Designing a minibinder against an actinomycete cyclase

The target, a cyclase from an Actinomycetes bacterium, offers a site where a helix lies beside an exposed strand edge. A binder here meets hydrophobic side chains, backbone groups available for hydrogen bonding and a rim of mixed charge. Every structure and binding outcome below comes from computation, not measurement.

Target sequence: MSGHIMATLFIQHDVEDYDIWYAGYVSAEDLRQAHGYISKSLYRLEGSPNTIAAIHTFANRDQAAAFRDDPRLIERMHNIGVIGIPRVELYVEQE

Starting binder, 86 residues: MTLEEVEEKVKELVEELAKEIGVPMEIKMIGFNPKSAAWGLKVGEDRAYMIFVKAPEDVDLEEDPEYLYEYMKEALEVIREDLKAR

Predicted complex (target, then binder):
């Protein structure tokens, strides 16, 4: 069964306005739930607080990849003020 | 230059980048209107980038798709440097 190893998406990007972006991030809970995420964490770069790291954990690699590849995620990020060139990395749990 | 030609040339740049980096890549334009474009770039199986283009007030991307092409060339160079630094 391919779902035994948890996976984590590390998403890093800049935002135009943190408060506007954060309201949009909160409102995107419906999309995160649709993909069955397990947990989320949000970090702001200490010296440049409009640089964001968003961490999302999923039960398996395929769920993480489906969230990453969902065009609704890309569209929402653009609409809520994510700018530049977001970077996304998929990590799998090390046993 | 037409928008279709921009998409074709961007795909060619990504193919060249894929050969240089040594992993398969796929680029898709997800959204487009006169003031913005959004792209998704998959790099191998575990990495992706998005590229968000916001046109200045005096640019219409439908009328001046060369602006979009030049933006994408620059964005892909940034991505190339990021991939090589990792």
């Amino acid at each position: 069964m391919s779902g035994h190893i948890m996976a984590t998406l590390f998403i890093q990007h800049d935002v135009e306005d943190y408060d506007i972006w954060y309201a949009g991030y909160v409102s995107a809970e419906d999309l995160r739930q649709a993909h069955g995420y397990i947990s989320k964490s949000l970090y702001r770069l200490e010296g440049s607080p409009n640089t964001i790291a968003a961490i999302h954990t999923f039960a398996n690699r395929d769920q993480a990849a489906a969230f990453r590849d969902d065009p609704r995620l890309i569209e929402r990020m653009h609409n809520i003020g994510v700018i530049g060139i977001p970077r996304v990395e998929l990590y799998v749990e090390q046993e | 230059m037409t928008l279709e030609e921009v998409e074709e040339k961007v795909k060619e740049l990504v193919e060249e980048l894929a050969k240089e980096i040594g992993v398969p890549m796929e680029i898709k334009m997800i959204g487009f209107n006169p003031k913005s474009a959004a792209w998704g770039l998959k790099v191998g199986e575990d990495r992706a980038y998005m590229i968000f283009v916001k046109a200045p007030e005096d640019v219409d991307l439908e009328e001046d798709p060369e602006y979009l092409y030049e933006y994408m060339k620059e964005a892909l160079e940034v991505i190339r440097e990021d991939l090589k630094a990792r």

The starting binder pairs its third strand with the target's edge, laying its Met50 and Phe52 against target Ile74, Met77 and Pro86. Each round mutates the running best and is compared with it. Mutations always refer to binder residues.

Round 1. Asn33Asp is predicted to be advantageous. Neither residue holds a steady target contact from this position in the first strand, so contacts do not explain the gain, though the added negative charge might act indirectly. Asp33 is carried forward.

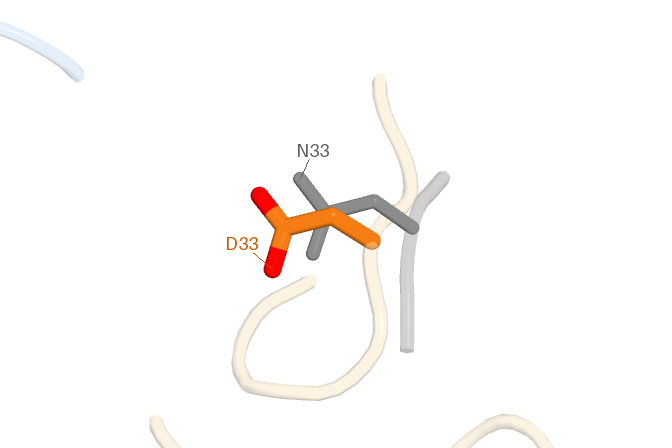
Asn33Asp has no target residue close enough to draw; in the close-ups, old side chains are gray, new ones orange and target residues blue. Each close-up shows one of several predicted models, with close polar atoms joined by dashes; only those that persist from model to model count as bonds in the text.

Round 2. Glu45Asp + Tyr49Asp + Ile51Asn is predicted to be severely damaging, and the variant finds no reliable pose. Loop residue Glu45 had formed a salt bridge with target Arg61, Tyr49 had rested on target Ile85 and Arg87, and Ile51 had grazed target Gly84 and Ile85. Making the pairing strand more polar may remove useful packing, but no mutation is isolated.

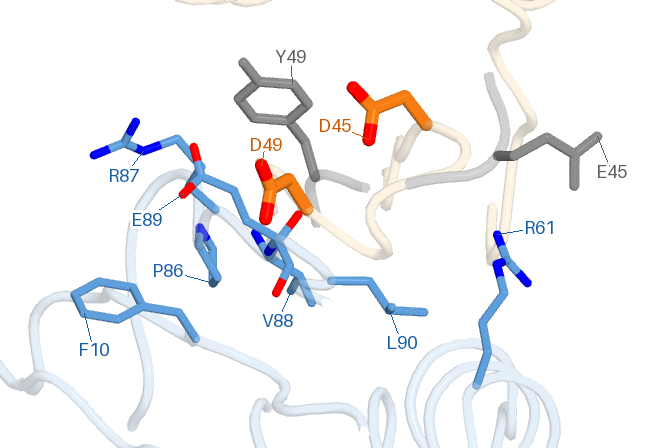
Tyr49Asp and Glu45Asp, laid onto the earlier pose, with target residues including Arg61 and Arg87.

Round 3. Gly40Thr is expected to reduce affinity. In the second strand, threonine presses on target Ile74, which glycine only brushed. Meanwhile Ala48 loses its packing on target Arg68, and Phe52 on target Ile83. The branched side chain may act as a wedge, so the running best keeps glycine.

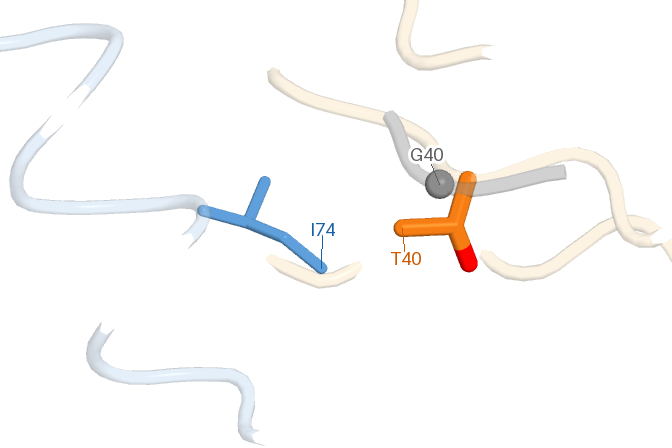
Gly40Thr beside target Ile74.

Round 4. With Ala37Gln + Lys42Phe + Glu45Asp, the binder is far less likely to bind, by the model, and has no dependable placement. Ala37 had only skimmed target His78, but Lys42 had paired with target Asp69. Phenylalanine cannot form that salt bridge, and the shorter Asp45 may struggle to reach target Arg61. Either could contribute.

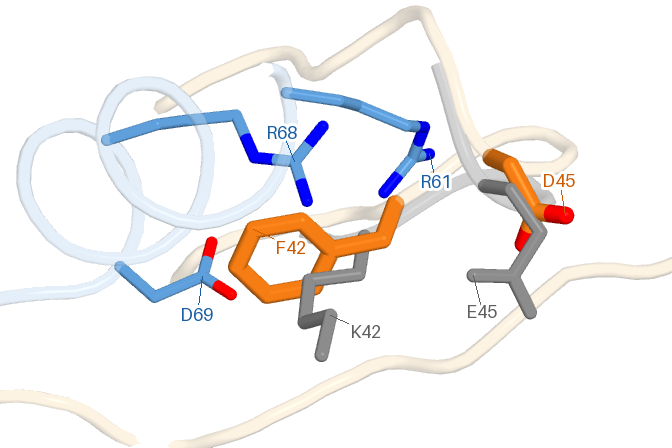
Glu45Asp and Lys42Phe with target Arg61, Arg68 and Asp69.

Round 5. Arg86Phe is predicted to be damaging. The binder's terminal arginine sits near the like charge of target Arg87, but also packs against it and forms a salt bridge with target Glu89. Phenylalanine keeps only the packing, while binder Arg47 takes up Glu89. An aromatic ring may suit this charged rim poorly, and Arg86 stays.

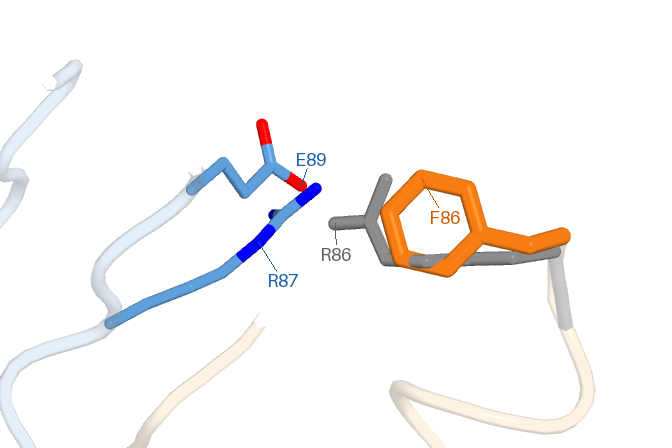
Arg86Phe with target Arg87 and Glu89.

Round 6. Trp39Phe is expected to reduce affinity. Neither ring makes lasting contact with the target from the second strand, yet binder Arg86 loses its packing on target Arg87. Tryptophan may support the binder's own fold, although the contacts cannot establish this.

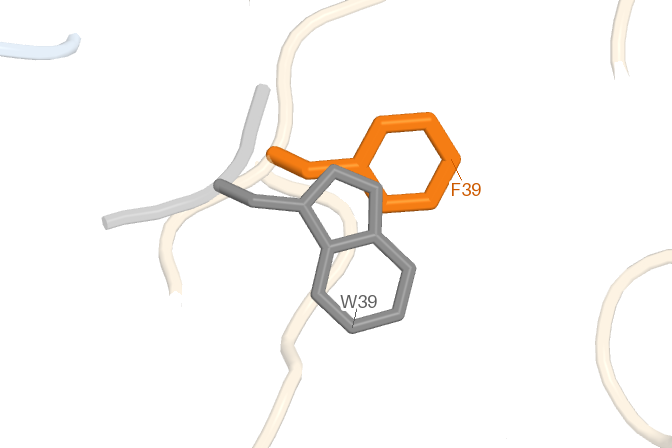
Trp39Phe, with no target residue near enough to draw.

Round 7. The model finds Tyr49Trp + Phe52His + Asp82Gln much less likely to bind and cannot place it with confidence. Phe52 had nestled among target Ile74, Met77, His78, Val82, Ile83 and Pro86, a largely hydrophobic pocket that plausibly disfavors polar histidine. However, the bulkier Trp49 and the change at Asp82, on the fringe of target Arg87, may share the blame.

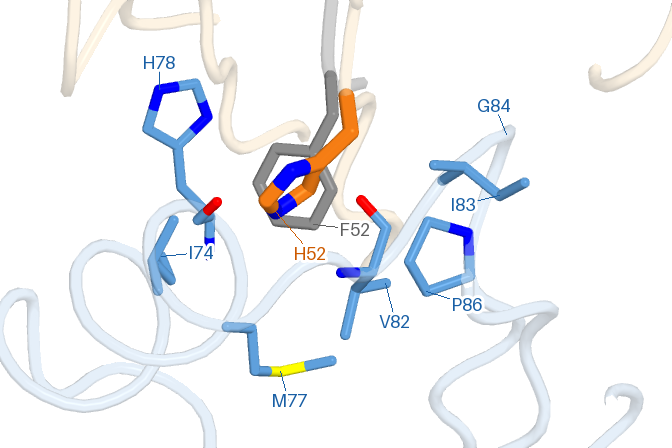
Phe52His among target Ile74, Met77, His78, Val82, Ile83, Gly84 and Pro86.

Round 8. Tyr49Phe + Ala75Thr + Asp82Val is expected to reduce affinity sharply. Thr75, in the second helix, now packs on target Ile85, while Phe49 hardly reaches that residue and Val82 makes no steady contact. Some packing appears elsewhere, but binder Asp46, Ala48 and Met50 lose their backbone hydrogen bonds to target Leu90, Val88 and Pro86. Added bulk at position 75 may pry the strands apart.

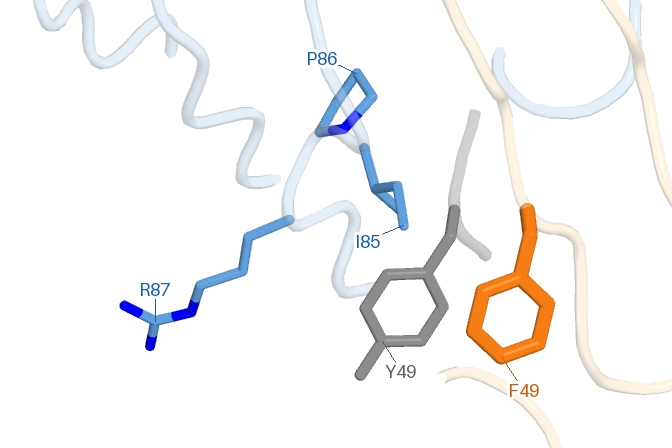
Tyr49Phe with target Ile85, Pro86 and Arg87.

Round 9. Trp39Phe + Tyr49His + Met50Leu is predicted to be highly damaging, leaving no credible pose. Branched leucine may fit poorly where flexible Met50 lay against target Ile74, Met77 and Pro86, and histidine may cover target Ile85 less well than tyrosine. Trp39Phe was already unfavorable alone, which further clouds the attribution.

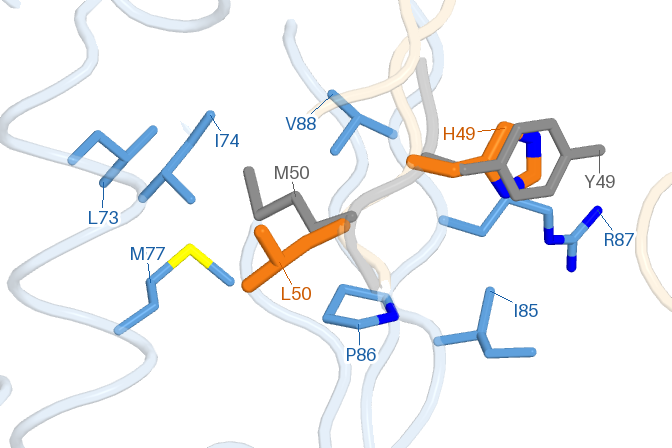
Met50Leu and Tyr49His, laid onto the earlier pose, with target residues including Ile74, Met77 and Ile85.

Round 10. Ala38Gln + Lys42Leu + Asp82Asn makes the binder far less likely to bind, by the model, and no pose is convincing. Glutamine may crowd target His78, against which the small Ala38 had packed. Leucine removes the charge facing target Asp69, and Asn82 removes one near target Arg87. These effects cannot be separated.

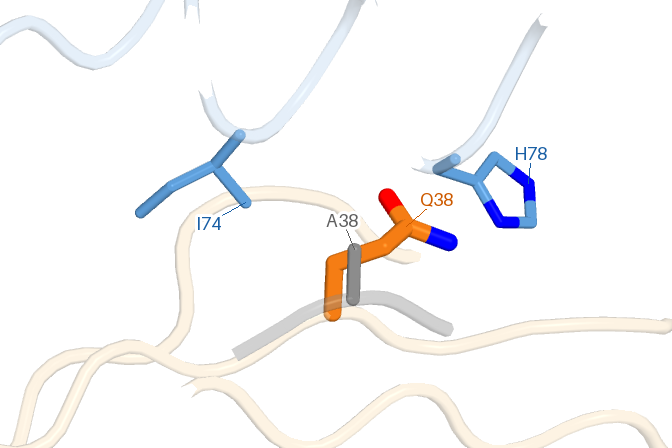
Ala38Gln with target Ile74 and His78.

Round 11. Ala75Arg is predicted to be severely damaging on its own. Alanine had just touched target Ile85, whereas the arginine variant has no reliable placement. Together with round 8, this suggests that the second helix has little room here for a larger side chain.

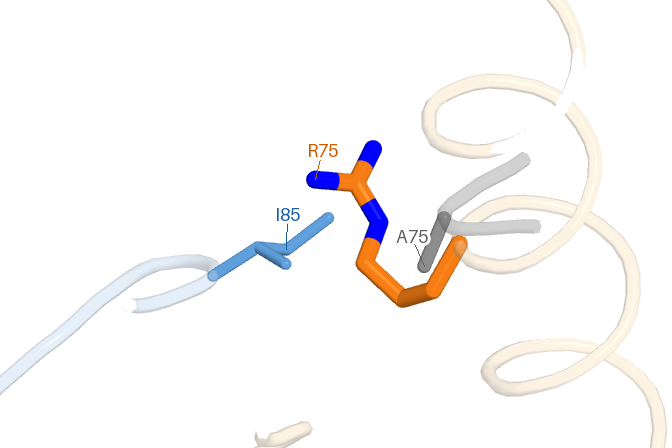
Ala75Arg beside target Ile85.

Round 12. Ser36Ala + Tyr49Phe + Val53Ala is expected to reduce affinity greatly. Phe49 still lies on target Ile85 and Arg87, and Ala36 brushes target His78 as serine did. Ala53 gives up a faint touch on that histidine, and binder Arg86 no longer packs on target Arg87. Such small contact changes do not account for so large a loss.

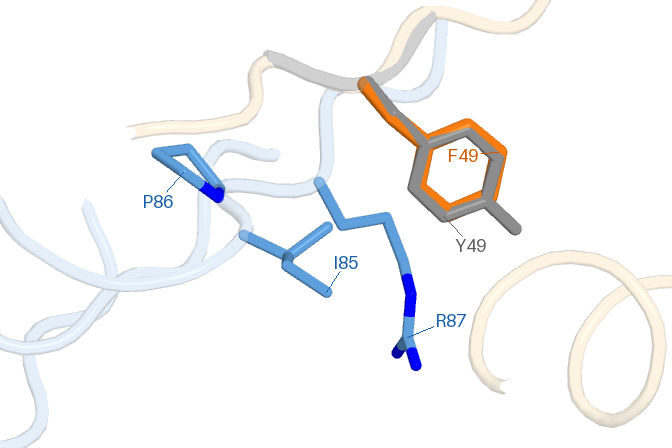
Tyr49Phe against target Ile85, Pro86 and Arg87.

Round 13. Arg47Asn + Ile51Leu + Arg86Asp is expected to enhance affinity. Asn47 and Asp86 hold no steady target contacts, and Leu51 only grazes target Gly84, but the interface rearranges. Binder Asp46 gains a salt bridge to target Arg61 and takes over from Glu45 a backbone hydrogen bond to target Arg68, while Met50 reaches target Val88. Backbone pairing with target Val88 and Leu90 is lost. Removing positive charge near the target's arginines may help, though no single mutation can be credited. All three enter the running best.

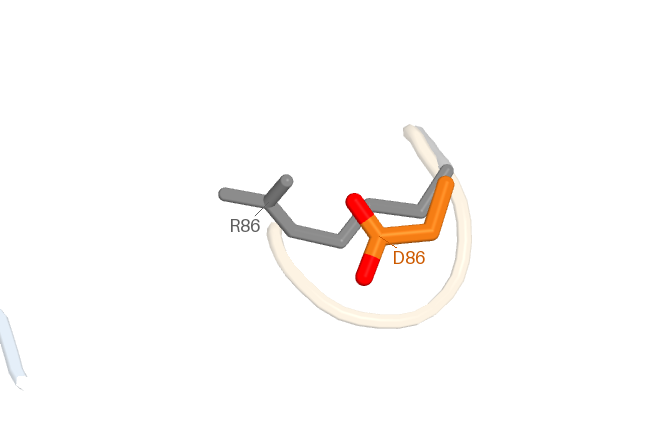
Arg86Asp, with the old binder laid onto the new pose and no target residue close enough to draw.

Round 14. Ile21Glu + Val78Ile + Asp86Arg is predicted to be advantageous. In the second helix, Ile78 packs on target Ile85 as valine did, and its extra carbon may improve the fit. Position 21, in the first helix, remains out of contact. The restored Arg86 lightly touches target Val88 and Glu89, so aspartate is evidently not required there. The gain belongs to the set, which is carried forward.

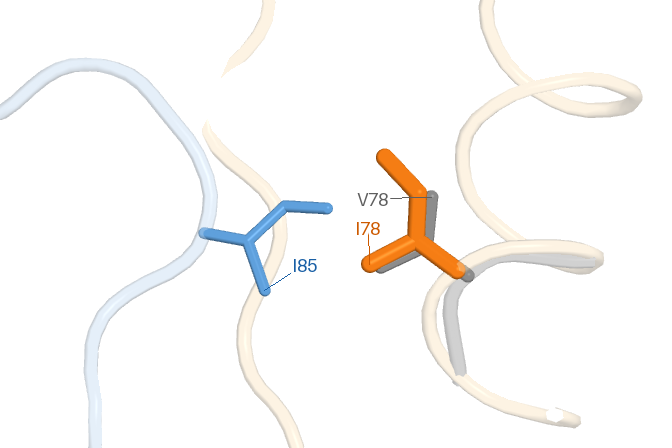
Val78Ile beside target Ile85.

Round 15. Ser36Asp + Phe52Ala + Ile78Lys is predicted to be very damaging, and the model settles on no trustworthy pose. Ser36 had been hydrogen bonding to target His78. Alanine would leave the Phe52 pocket largely empty, and lysine would bring a charge against target Ile85. Lost hydrophobic packing is a plausible cause, but the shares are unknown.

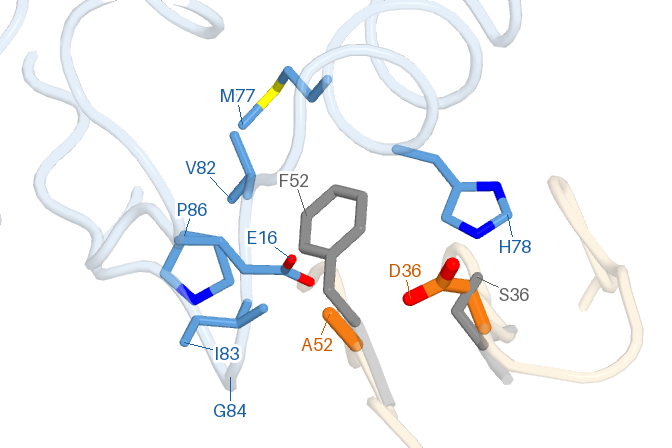
Phe52Ala and Ser36Asp, laid onto the earlier pose, with target residues including Met77, His78, Val82 and Pro86.

Round 16. Glu45Ala is expected to reduce affinity drastically, with no dependable pose remaining. By now Glu45 meets target Arg61 only through a backbone hydrogen bond, which does not readily explain such sensitivity. Glutamate may shape the loop or complement the nearby positive charge, and both Glu45Asp combinations also fared badly.

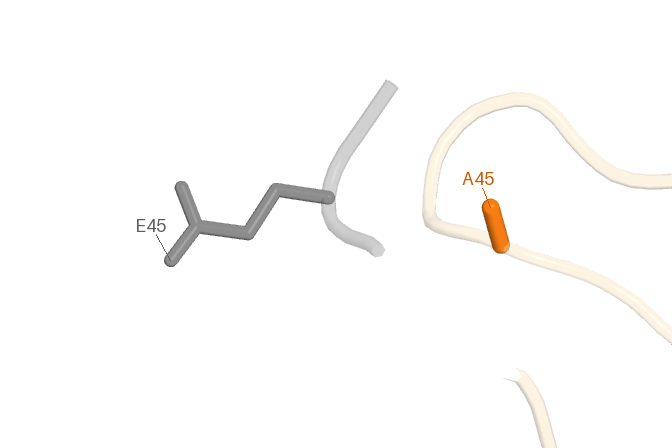
Glu45Ala, laid onto the earlier pose, with no target residue near enough to draw.

The best design overall comes from round 14 and differs from the start by Ile21Glu + Asn33Asp + Arg47Asn + Ile51Leu + Val78Ile. It is far more likely to bind than the starting design, by the model, and its interface is predicted with confidence.

Final binder: MTLEEVEEKVKELVEELAKEEGVPMEIKMIGFDPKSAAWGLKVGEDNAYMLFVKAPEDVDLEEDPEYLYEYMKEALEIIREDLKAR

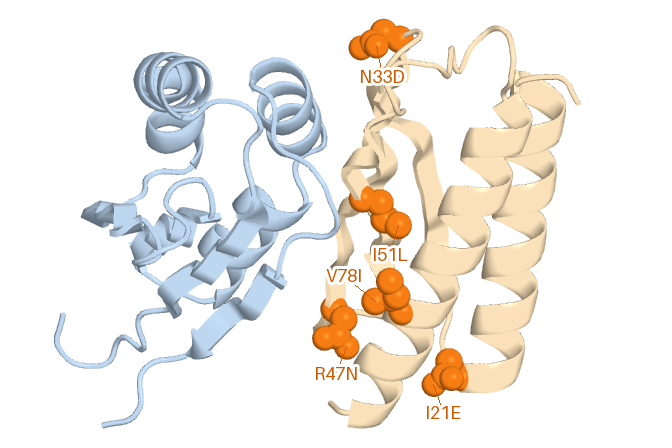
The whole final complex, with the target pale blue, the binder pale orange and side chains that differ from the start as orange spheres.

For this target, the predictions favor a hydrophobic center. Binder Phe52 fills the pocket between helix and edge and bonds through its backbone to target Gly84. Met50 covers target Ile74, Met77, Pro86 and Val88, Ile30 adds packing on the target helix, and Ile78 rests on target Ile85. Around this center, the favored design sets Glu45 and Asp46 toward target Arg61, Lys42 against target Asp69, Lys54 against target Glu16, and the small Ser36 and Ala38 beside target His78.

Single mutations argue for keeping binder Trp39 and Glu45, and for avoiding bulk at Gly40 and Ala75 or phenylalanine at position 86. Replacing binder Lys42, Tyr49, Met50 or Phe52 also looks risky, but that evidence comes only from combined mutations. The predictions favor preserving the central packing, since a new contact at one spot can cost others across the interface.